# Reading a minibinder's interface with an epimerase/dehydratase domain protein

The target is a protein containing an NAD-dependent epimerase/dehydratase domain, and the sequence shown may be only one domain of it. The site combines a helix face, a short strand and neighbouring loops.

Target sequence: MRLFNTYGPRMRGDDGRAVPTFVRQALAGEPLTVTGDGLQTRSLCYIDDTVSGVLAAAAHGMRGPVNIGGASEITMLGLARLVIALAGSRSEIHCVDRPVDDPAVRRPDITLARDKLGWEPHVPTEEGLRRTIDWFRAGA

Starting binder, 65 residues: DFIDPLERFVKMVSNSEFPKDSVEDIEFIADNLEEKAKGKKDIDYEKFKELIRELKEILKERENQ

Predicted complex (target, then binder):
């Protein structure tokens, strides 16, 4: 079983993950640091959907390469803009220079989870980000 | 309600059915399961707590590998 780009409340940001990094920067009024041109994508999955997916797979007894992740992509630039808007922040976006080492941004194929488990993510990225921002703001 | 699936999930983690680099994601899942359980009235909390403890112990052993 593989887990992809999970985010949400109580997320630790000490490994440089995009969502908690952008949320903290936006709430602090700091520039959001996007690597490269920001056109790379991630398929985010809100933690509630990840929990339901792993529990569904466990209940089914499924073995093998089932992917639990989001069905739709967002660019890192789009993610940064959305976080700024939802946080009500005046932060700017700064693209930092980075070799095009193709960050491992992938869209997971969740066909197996849909077909075998009847599982798919239900929380849209905008709503999931709003809940995440609210949690980080309350802790500030 | 979700105790049986949770027990099976703990067994999957114990059997190394997740990549080794998934430890932080599984810890994140465990923390959110604890929060989700607070809102449920009809679950076996003693079994739930035991399963979460077991899961966290498994993850701790993997970090020491």
């Amino acid at each position: 079983m593989r887990l992809f780009n999970t985010y949400g409340p109580r997320m630790r940001g000490d490994d440089g993950r995009a969502v908690p990094t952008f949320v903290r920067q936006a709430l602090a009024g700091e520039p959001l640091t996007v690597t490269g041109d920001g056109l790379q994508t991630r398929s985010l999955c809100y933690i509630d959907d990840t929990v339901s997916g792993v529990l569904a797979a466990a209940a089914h007894g499924m073995r093998g390469p089932v992917n639990i992740g989001g069905a739709s992509e967002i660019t890192m630039l789009g993610l940064a803009r959305l976080v700024i808007a939802l946080a009500g922040s005046r932060s700017e976006i700064h693209c930092v220079d980075r070799p095009v080492d193709d960050p491992a941004v992938r869209r997971p194929d969740i066909t197996l989870a849909r077909d075998k488990l009847g599982w798919e993510p239900h929380v849209p990225t905008e709503e999931g980000l709003r809940r995440t921002i609210d949690w980080f703001r309350a802790g500030a | 309600d979700f105790i049986d699936p949770l027990e099976r999930f703990v067994k999957m983690v114990s059997n190394s059915e997740f990549p080794k680099d998934s430890v932080e994601d599984i810890e994140f899942i465990a923390d959110n399961l604890e929060e989700k359980a607070k809102g449920k009235k009809d679950i076996d909390y003693e079994k739930f707590k035991e399963l979460i403890r077991e899961l966290k112990e498994i993850l701790k052993e993997r970090e020491n590998q």

On the target, the helix face runs from Ile47 to Ala59, the strand from Arg2 to Phe4, and the loops include Met1, Arg10 and Arg12. The binder approaches mainly with its first two helices.

Every structure and outcome here is computed, and none is measured. Each trial adds the binder mutations in its heading to the reference, the best design so far, and is compared with it. Only an improvement is carried forward. Because mutations arrive in groups, the explanations are inferences.

## Trial 1: glutamine in place of Phe9, proline in place of Glu24

Do these mutations hurt binding?

Prediction: Yes, severely. In the reference, binder Phe9 rests on target Val54 and binder Glu24 forms a salt bridge with target Arg17. The variant cannot be placed reliably. Glutamine may suit the nonpolar helix face poorly, and proline may distort the binder's second helix.

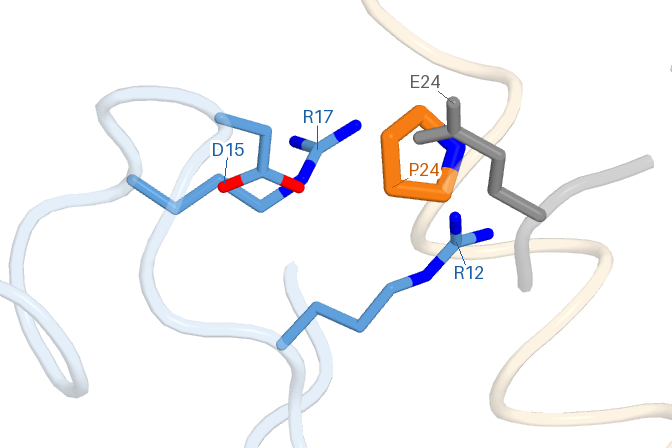
Proline in place of Glu24, with target Arg12, Asp15 and Arg17; close-ups show old side chains in gray, new ones in orange and target residues in blue. In every panel, a dashed line is a polar contact in that particular model; the description keeps to bonds found in a majority of the models.

## Trial 2: lysine in place of Pro5, leucine in place of Phe18, glutamine in place of Glu35, arginine in place of Lys36

Is this version a better binder than the reference?

Prediction: No, they are on par. Binder Lys5 keeps proline's contacts with target Leu55 and Ala59, and binder Gln35 still meets target Arg10. Binder Arg36 adds hydrogen bonds to target Asp48 and Ser52, while binder Leu18 lets go of target Met1 and Leu3. Gains and losses may cancel.

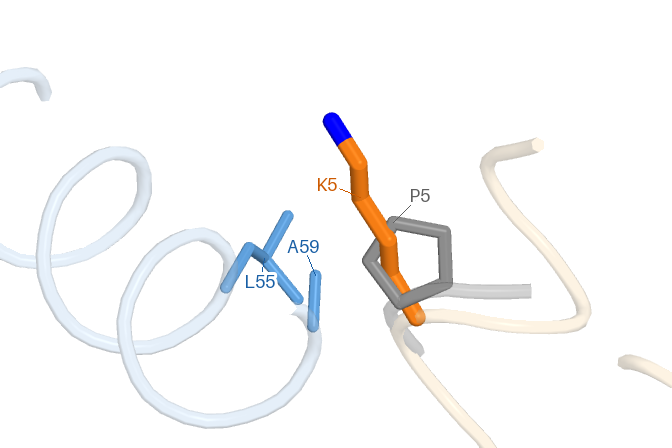
Lysine in place of Pro5, with target Leu55 and Ala59.

## Trial 3: lysine in place of Arg8, isoleucine in place of Val23, glutamine in place of Asp25

What would you expect these mutations to do to binding strength?

Prediction: Probably nothing. Binder Gln25 trades aspartate's salt bridge with target Arg17 for hydrogen bonds to target Leu3 and Thr6. Binder Lys8 loses a hydrogen bond to the backbone of target Ala59, and position 23 stays off the interface.

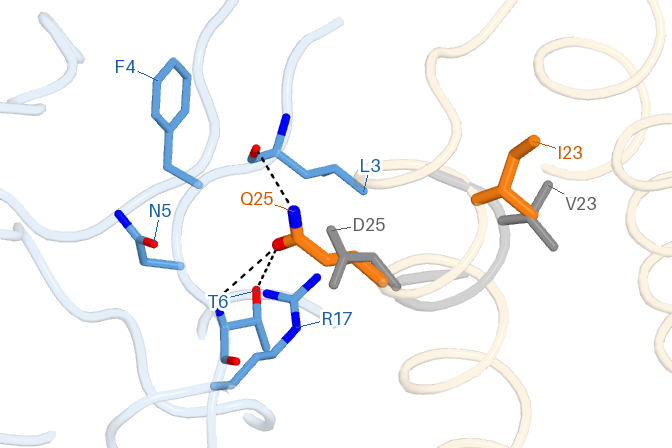
Glutamine in place of Asp25 and isoleucine in place of Val23, with target Leu3, Thr6 and Arg17.

## Trial 4: phenylalanine in place of Met12, threonine in place of Phe28, lysine in place of Asn32

Is this variant a weaker or stronger partner?

Prediction: Much weaker, it appears, with no dependable bound arrangement. Binder Phe28 normally lies against the target's Thr6 to Met11 loop and Ile47, space that threonine may leave empty. Binder Lys32 brings positive charge where asparagine hydrogen-bonds to target Arg10. Phenylalanine at binder position 12, by target Met1 and Ala58, could also contribute.

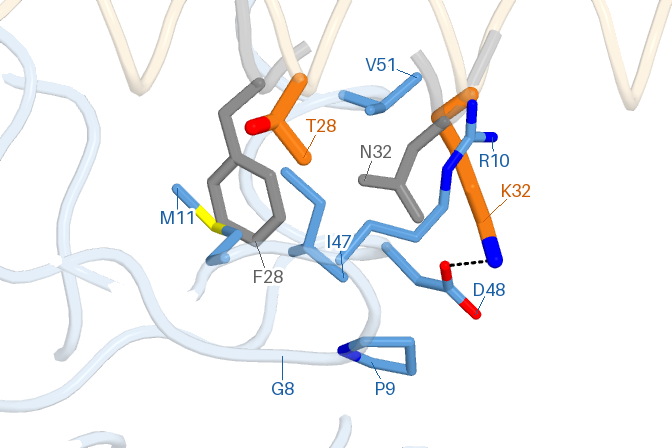
Threonine in place of Phe28 and lysine in place of Asn32, with target Arg10, Met11 and Ile47.

## Trial 5: alanine in place of Pro5, tyrosine in place of Phe18, leucine in place of Phe28

Does this combination hurt binding?

Prediction: No, binding is essentially unchanged. Binder Leu28 covers less of the loop but holds target Arg10, Met11 and Ile47. Binder Ala5 keeps target Leu55, and binder Tyr18 only grazes target Met1. New contacts from binder Phe2, Phe9 and Asp31 may compensate.

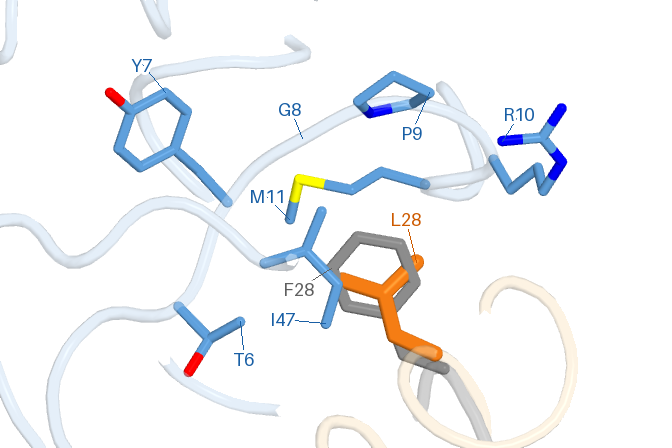
Leucine in place of Phe28, with target Thr6 to Met11 and Ile47.

## Trial 6: leucine in place of Phe18, glutamate in place of Phe28, threonine in place of Asp31

Does this version bind better than the reference?

Prediction: No, it is a poorer binder. Binder Glu28 retains only target Met11, suggesting that a carboxylate is a poor substitute for the ring in this partly nonpolar pocket. Binder Leu18 loses target Leu3, while position 31 remains marginal.

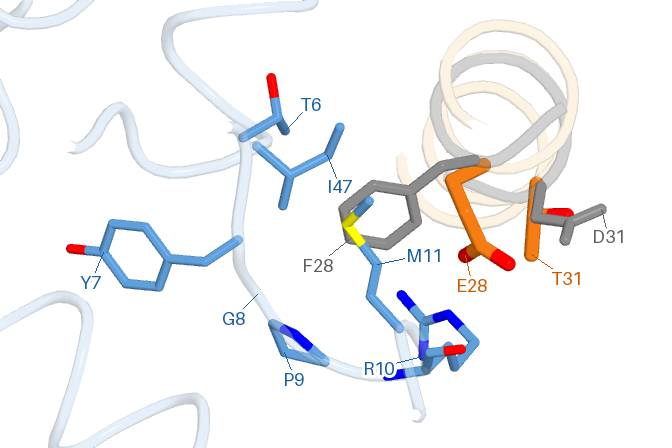
Glutamate in place of Phe28 and threonine in place of Asp31, with target Arg10, Met11 and Ile47.

## Trial 7: glutamine in place of Ser22, histidine in place of Phe28

What effect on binding would you expect here?

Prediction: Probably stronger binding. Where serine makes no lasting contact, binder Gln22 reaches target Arg2 and Leu3 and hydrogen-bonds to the latter's backbone. Binder His28 keeps most of the ring packing and adds a hydrogen bond to the backbone of target Pro9. Both seem to satisfy exposed backbone groups, and this design becomes the reference.

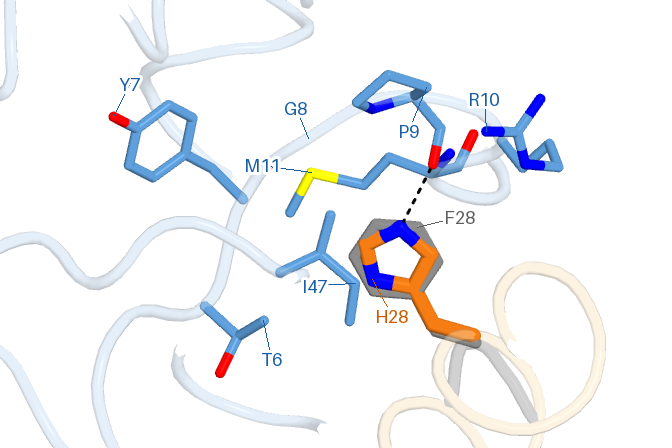
Histidine in place of Phe28, with target Thr6 to Met11 and Ile47.

## Trial 8: glycine in place of Gln22, leucine in place of Glu35, tyrosine in place of Lys36

Do these mutations make a weaker or stronger partner?

Prediction: Weaker, it appears. Binder Gly22 gives up the target strand, and glycine also tends to loosen helices. Binder Leu35 only brushes target Arg10, which glutamate lies against. Binder Tyr36 extends from target Val51 to Ser52 and Leu55, apparently without making up the loss.

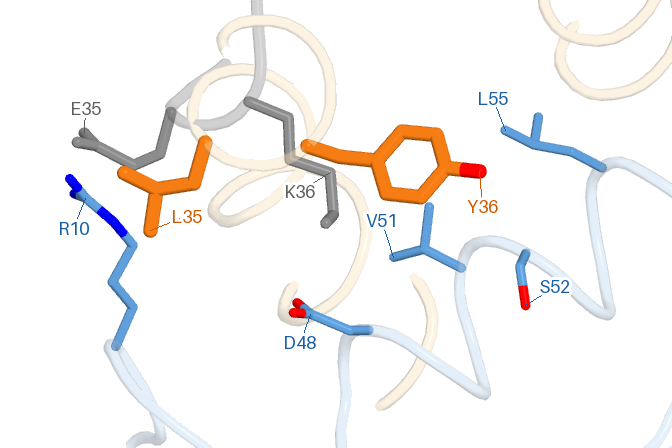
Tyrosine in place of Lys36 and leucine in place of Glu35, with target Arg10, Val51, Ser52 and Leu55.

## Trial 9: asparagine in place of Phe2, methionine in place of Gln22

Does this pair hurt binding?

Prediction: Yes, it does. Binder Met22 lies against target Met1 and Leu3, but the backbone hydrogen bond is gone, hinting that length alone is insufficient here. Binder Asn2 also loses a faint contact with target Leu55.

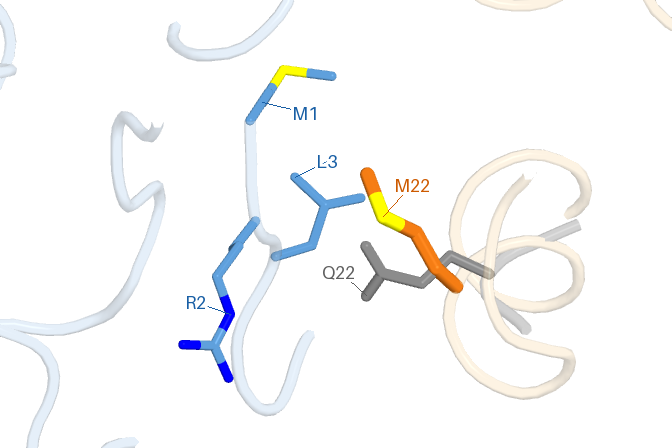
Methionine in place of Gln22, with target Met1, Arg2 and Leu3.

## Trial 10: alanine in place of Pro5, lysine in place of Arg8, tyrosine in place of Phe18, glutamine in place of Asp25

Is this a better binder than the reference?

Prediction: Yes, and it becomes the reference. Binder Gln25 swaps the salt bridge with target Arg17 for hydrogen bonds to the backbone of target Leu3, Asn5 and Thr6. The other mutations each trim contacts. All four appear in earlier neutral trials, so the benefit may depend on their combination or on binder Gln22 and His28.

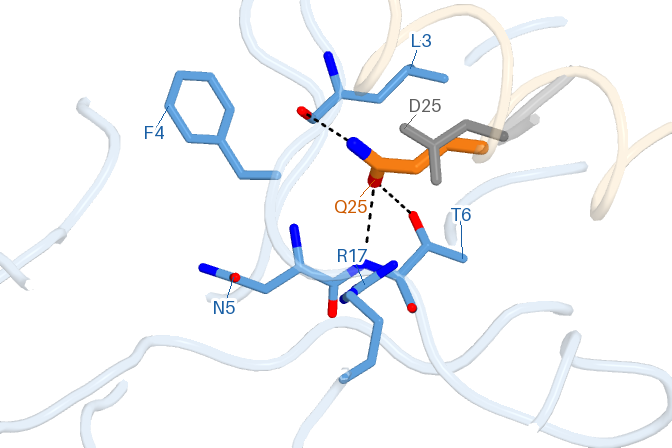
Glutamine in place of Asp25, with target Leu3 to Thr6 and Arg17.

## Trial 11: phenylalanine in place of Ile26, valine in place of Ile29, lysine in place of Tyr45

How would you expect binding to respond?

Prediction: It probably strengthens, giving a new reference. Binder Phe26 covers target Met1 and Leu3, where isoleucine only skims Leu3, plausibly burying more nonpolar surface. Binder Val29 keeps target Val54 but loses Thr50 and Val51. Binder position 45 stays off the interface.

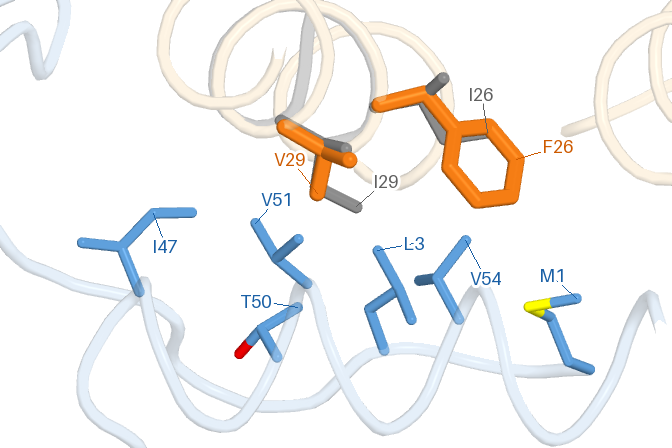
Valine in place of Ile29 and phenylalanine in place of Ile26, with target Met1, Leu3, Val51 and Val54.

## Trial 12: serine in place of Met12, leucine in place of Asp31

Is this variant the weaker or the stronger partner?

Prediction: Apparently neither. Binder Ser12 loses target Met1, which binder Phe9 now touches, and binder Leu31 lies against target Arg10 as aspartate does. Neither original side chain looks essential here.

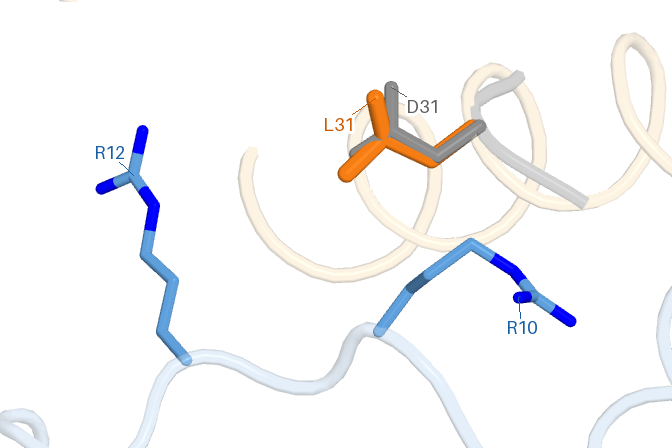
Leucine in place of Asp31, with target Arg10 and Arg12.

## Trial 13: glutamine in place of Phe9, tryptophan in place of Phe26, arginine in place of Lys36, proline in place of Glu63

Do these mutations harm binding?

Prediction: Yes, greatly, although the contacts do not show why. Binder Gln9 and Trp26 both touch target Val54, binder Arg36 hydrogen-bonds to target Asp48, and binder Pro63 loses only a slight contact with target Arg12. Removing a nonpolar ring at position 9, crowding position 26 or disturbing the last helix could each be responsible.

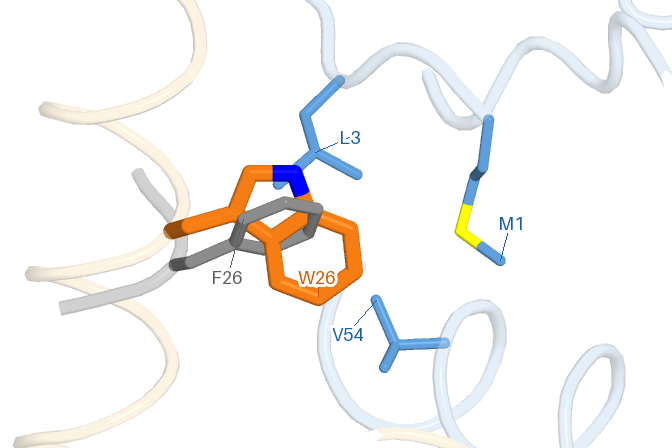
Tryptophan in place of Phe26, with target Met1, Leu3 and Val54.

## Trial 14: isoleucine in place of Glu24, isoleucine in place of Leu33, lysine in place of Glu57

Does this version improve on the reference?

Prediction: Yes, it is the better binder and becomes the reference. Binder Ile24 removes a negative charge near target Asp15 and rests against target Arg12, so relief of repulsion is a plausible reason. At binder position 33, contact shifts from target Leu55 to Val51. Position 57 makes no lasting contact.

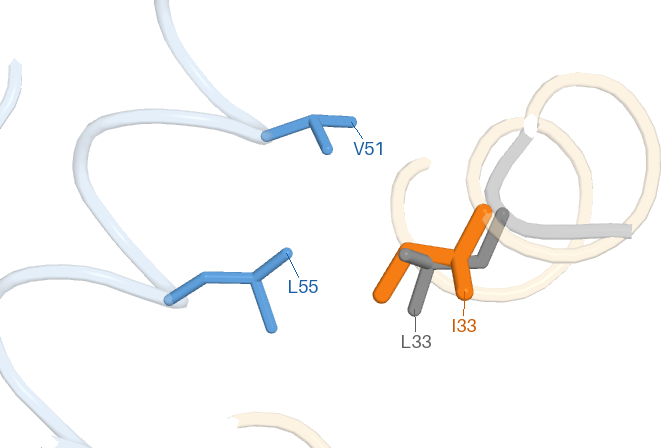
Isoleucine in place of Leu33, with target Val51 and Leu55.

## Trial 15: alanine in place of Met12, serine in place of Tyr18, phenylalanine in place of Ile24

What would you expect of binding this time?

Prediction: It probably weakens. Binder Phe24 still meets target Arg12, but binder Ala12 and Ser18 both leave target Met1. Since shrinking position 12 is tolerated in trial 12, suspicion falls more on the other mutations or the combination.

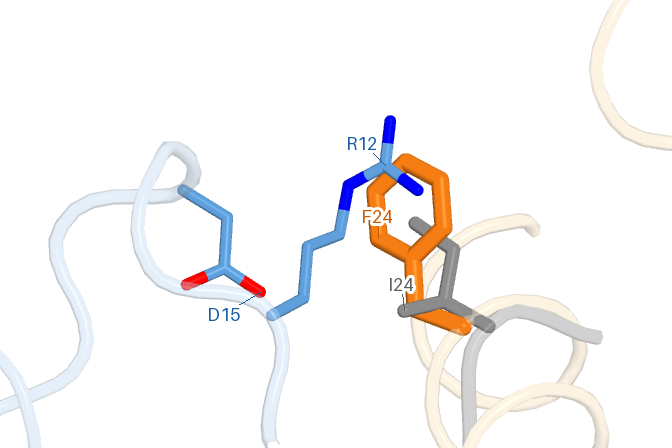
Phenylalanine in place of Ile24, with target Arg12 and Asp15.

## Trial 16: histidine in place of Tyr18, alanine in place of Gln22, alanine in place of Ile24, leucine in place of Glu27

Is the result a weaker or stronger partner?

Prediction: Far weaker, it appears. Binder Ala22 cannot reach the target strand, and binder His18 loses a light touch on target Met1. Target Arg12 loses both the packing of binder Ile24 and the salt bridge from binder Glu27. These losses probably add up.

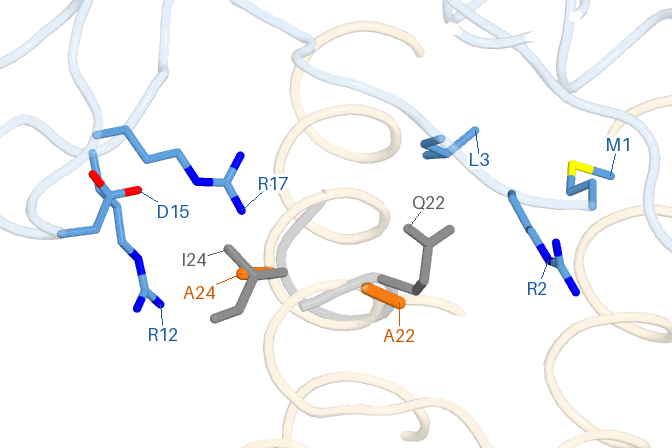
Alanine in place of Gln22 and of Ile24, with target Arg2, Leu3 and Arg12.

## Trial 17: isoleucine in place of Ala5, tryptophan in place of Phe9, phenylalanine in place of Glu35, methionine in place of Glu63

Does this set hurt binding?

Prediction: No, binding is essentially unchanged. Binder Ile5 and Trp9 extend to target Ala59 and Ala58 respectively, and binder Phe35 stays on target Arg10. Binder Met63 forfeits a salt bridge with target Arg12, perhaps offsetting the added packing.

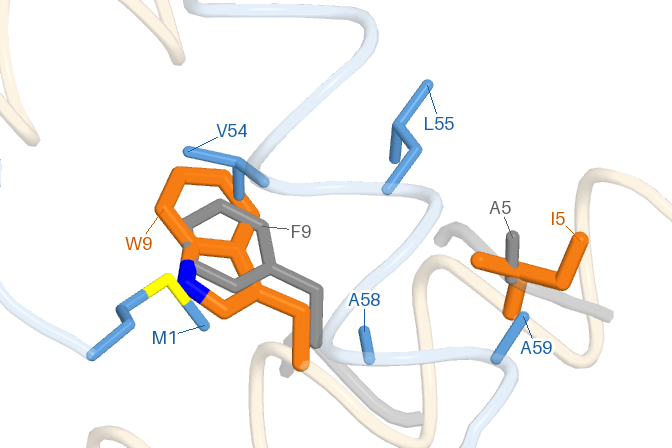
Isoleucine in place of Ala5 and tryptophan in place of Phe9, with target Val54, Leu55, Ala58 and Ala59.

## Trial 18: tryptophan in place of Phe26, leucine in place of His28, leucine in place of Lys36

Is this version a better binder than the reference?

Prediction: No, it is far poorer. Binder Leu28 fills the pocket without histidine's hydrogen bonds to the backbone of target Pro9 and Met11. Binder Trp26 reaches target Val54 while binder Val29 loses it, suggesting crowding. Binder Leu36 drops a faint contact with target Val51. Leucine at 28 is tolerated in trial 5, but there it has no such bonds to lose.

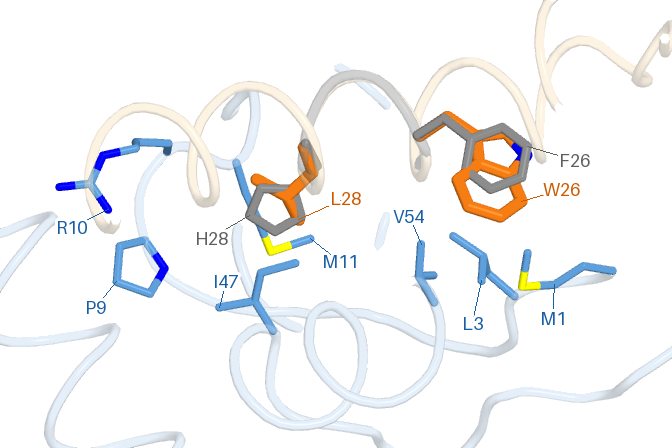
Leucine in place of His28 and tryptophan in place of Phe26, with target Leu3, Pro9, Met11 and Val54.

## What this target asks of a binder

The best design comes from trial 14 and carries the mutations of trials 7, 10, 11 and 14. It is predicted to bind far better than the start, with a confidently modelled interface.

Final binder: DFIDALEKFVKMVSNSEYPKDQVIQFEHVADNIEEKAKGKKDIDKEKFKELIRELKKILKERENQ

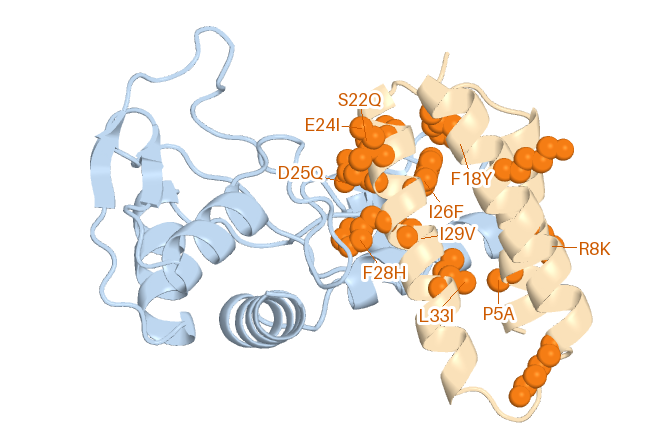
The final complex, with the target in pale blue, the binder in pale orange and side chains that differ from the start as orange spheres.

The predictions favor a second helix that offers hydrogen bonds to the target's exposed backbone: binder Gln22 and Gln25 along the strand and adjoining loop, and His28 in the loop pocket, with Asn32 beside target Arg10. Near target Arg12, they favor an uncharged binder Ile24 together with acidic Glu27.

Nonpolar side chains complete the modelled interface. Binder Phe26 covers target Met1 and Leu3, while binder Val29, Ile33 and an aromatic ring at position 9 meet target Val51 and Val54. Binder positions 5, 12, 31 and 35 appear more forgiving.

The predictions disfavor designs that replace binder Gln22 or carry glutamine at 9, proline at 24, tryptophan at 26, or threonine or glutamate at 28. Leucine at 28 also looks costly where it displaces histidine. None of these mutations is tested alone, so each warning rests on the groups in which it appears.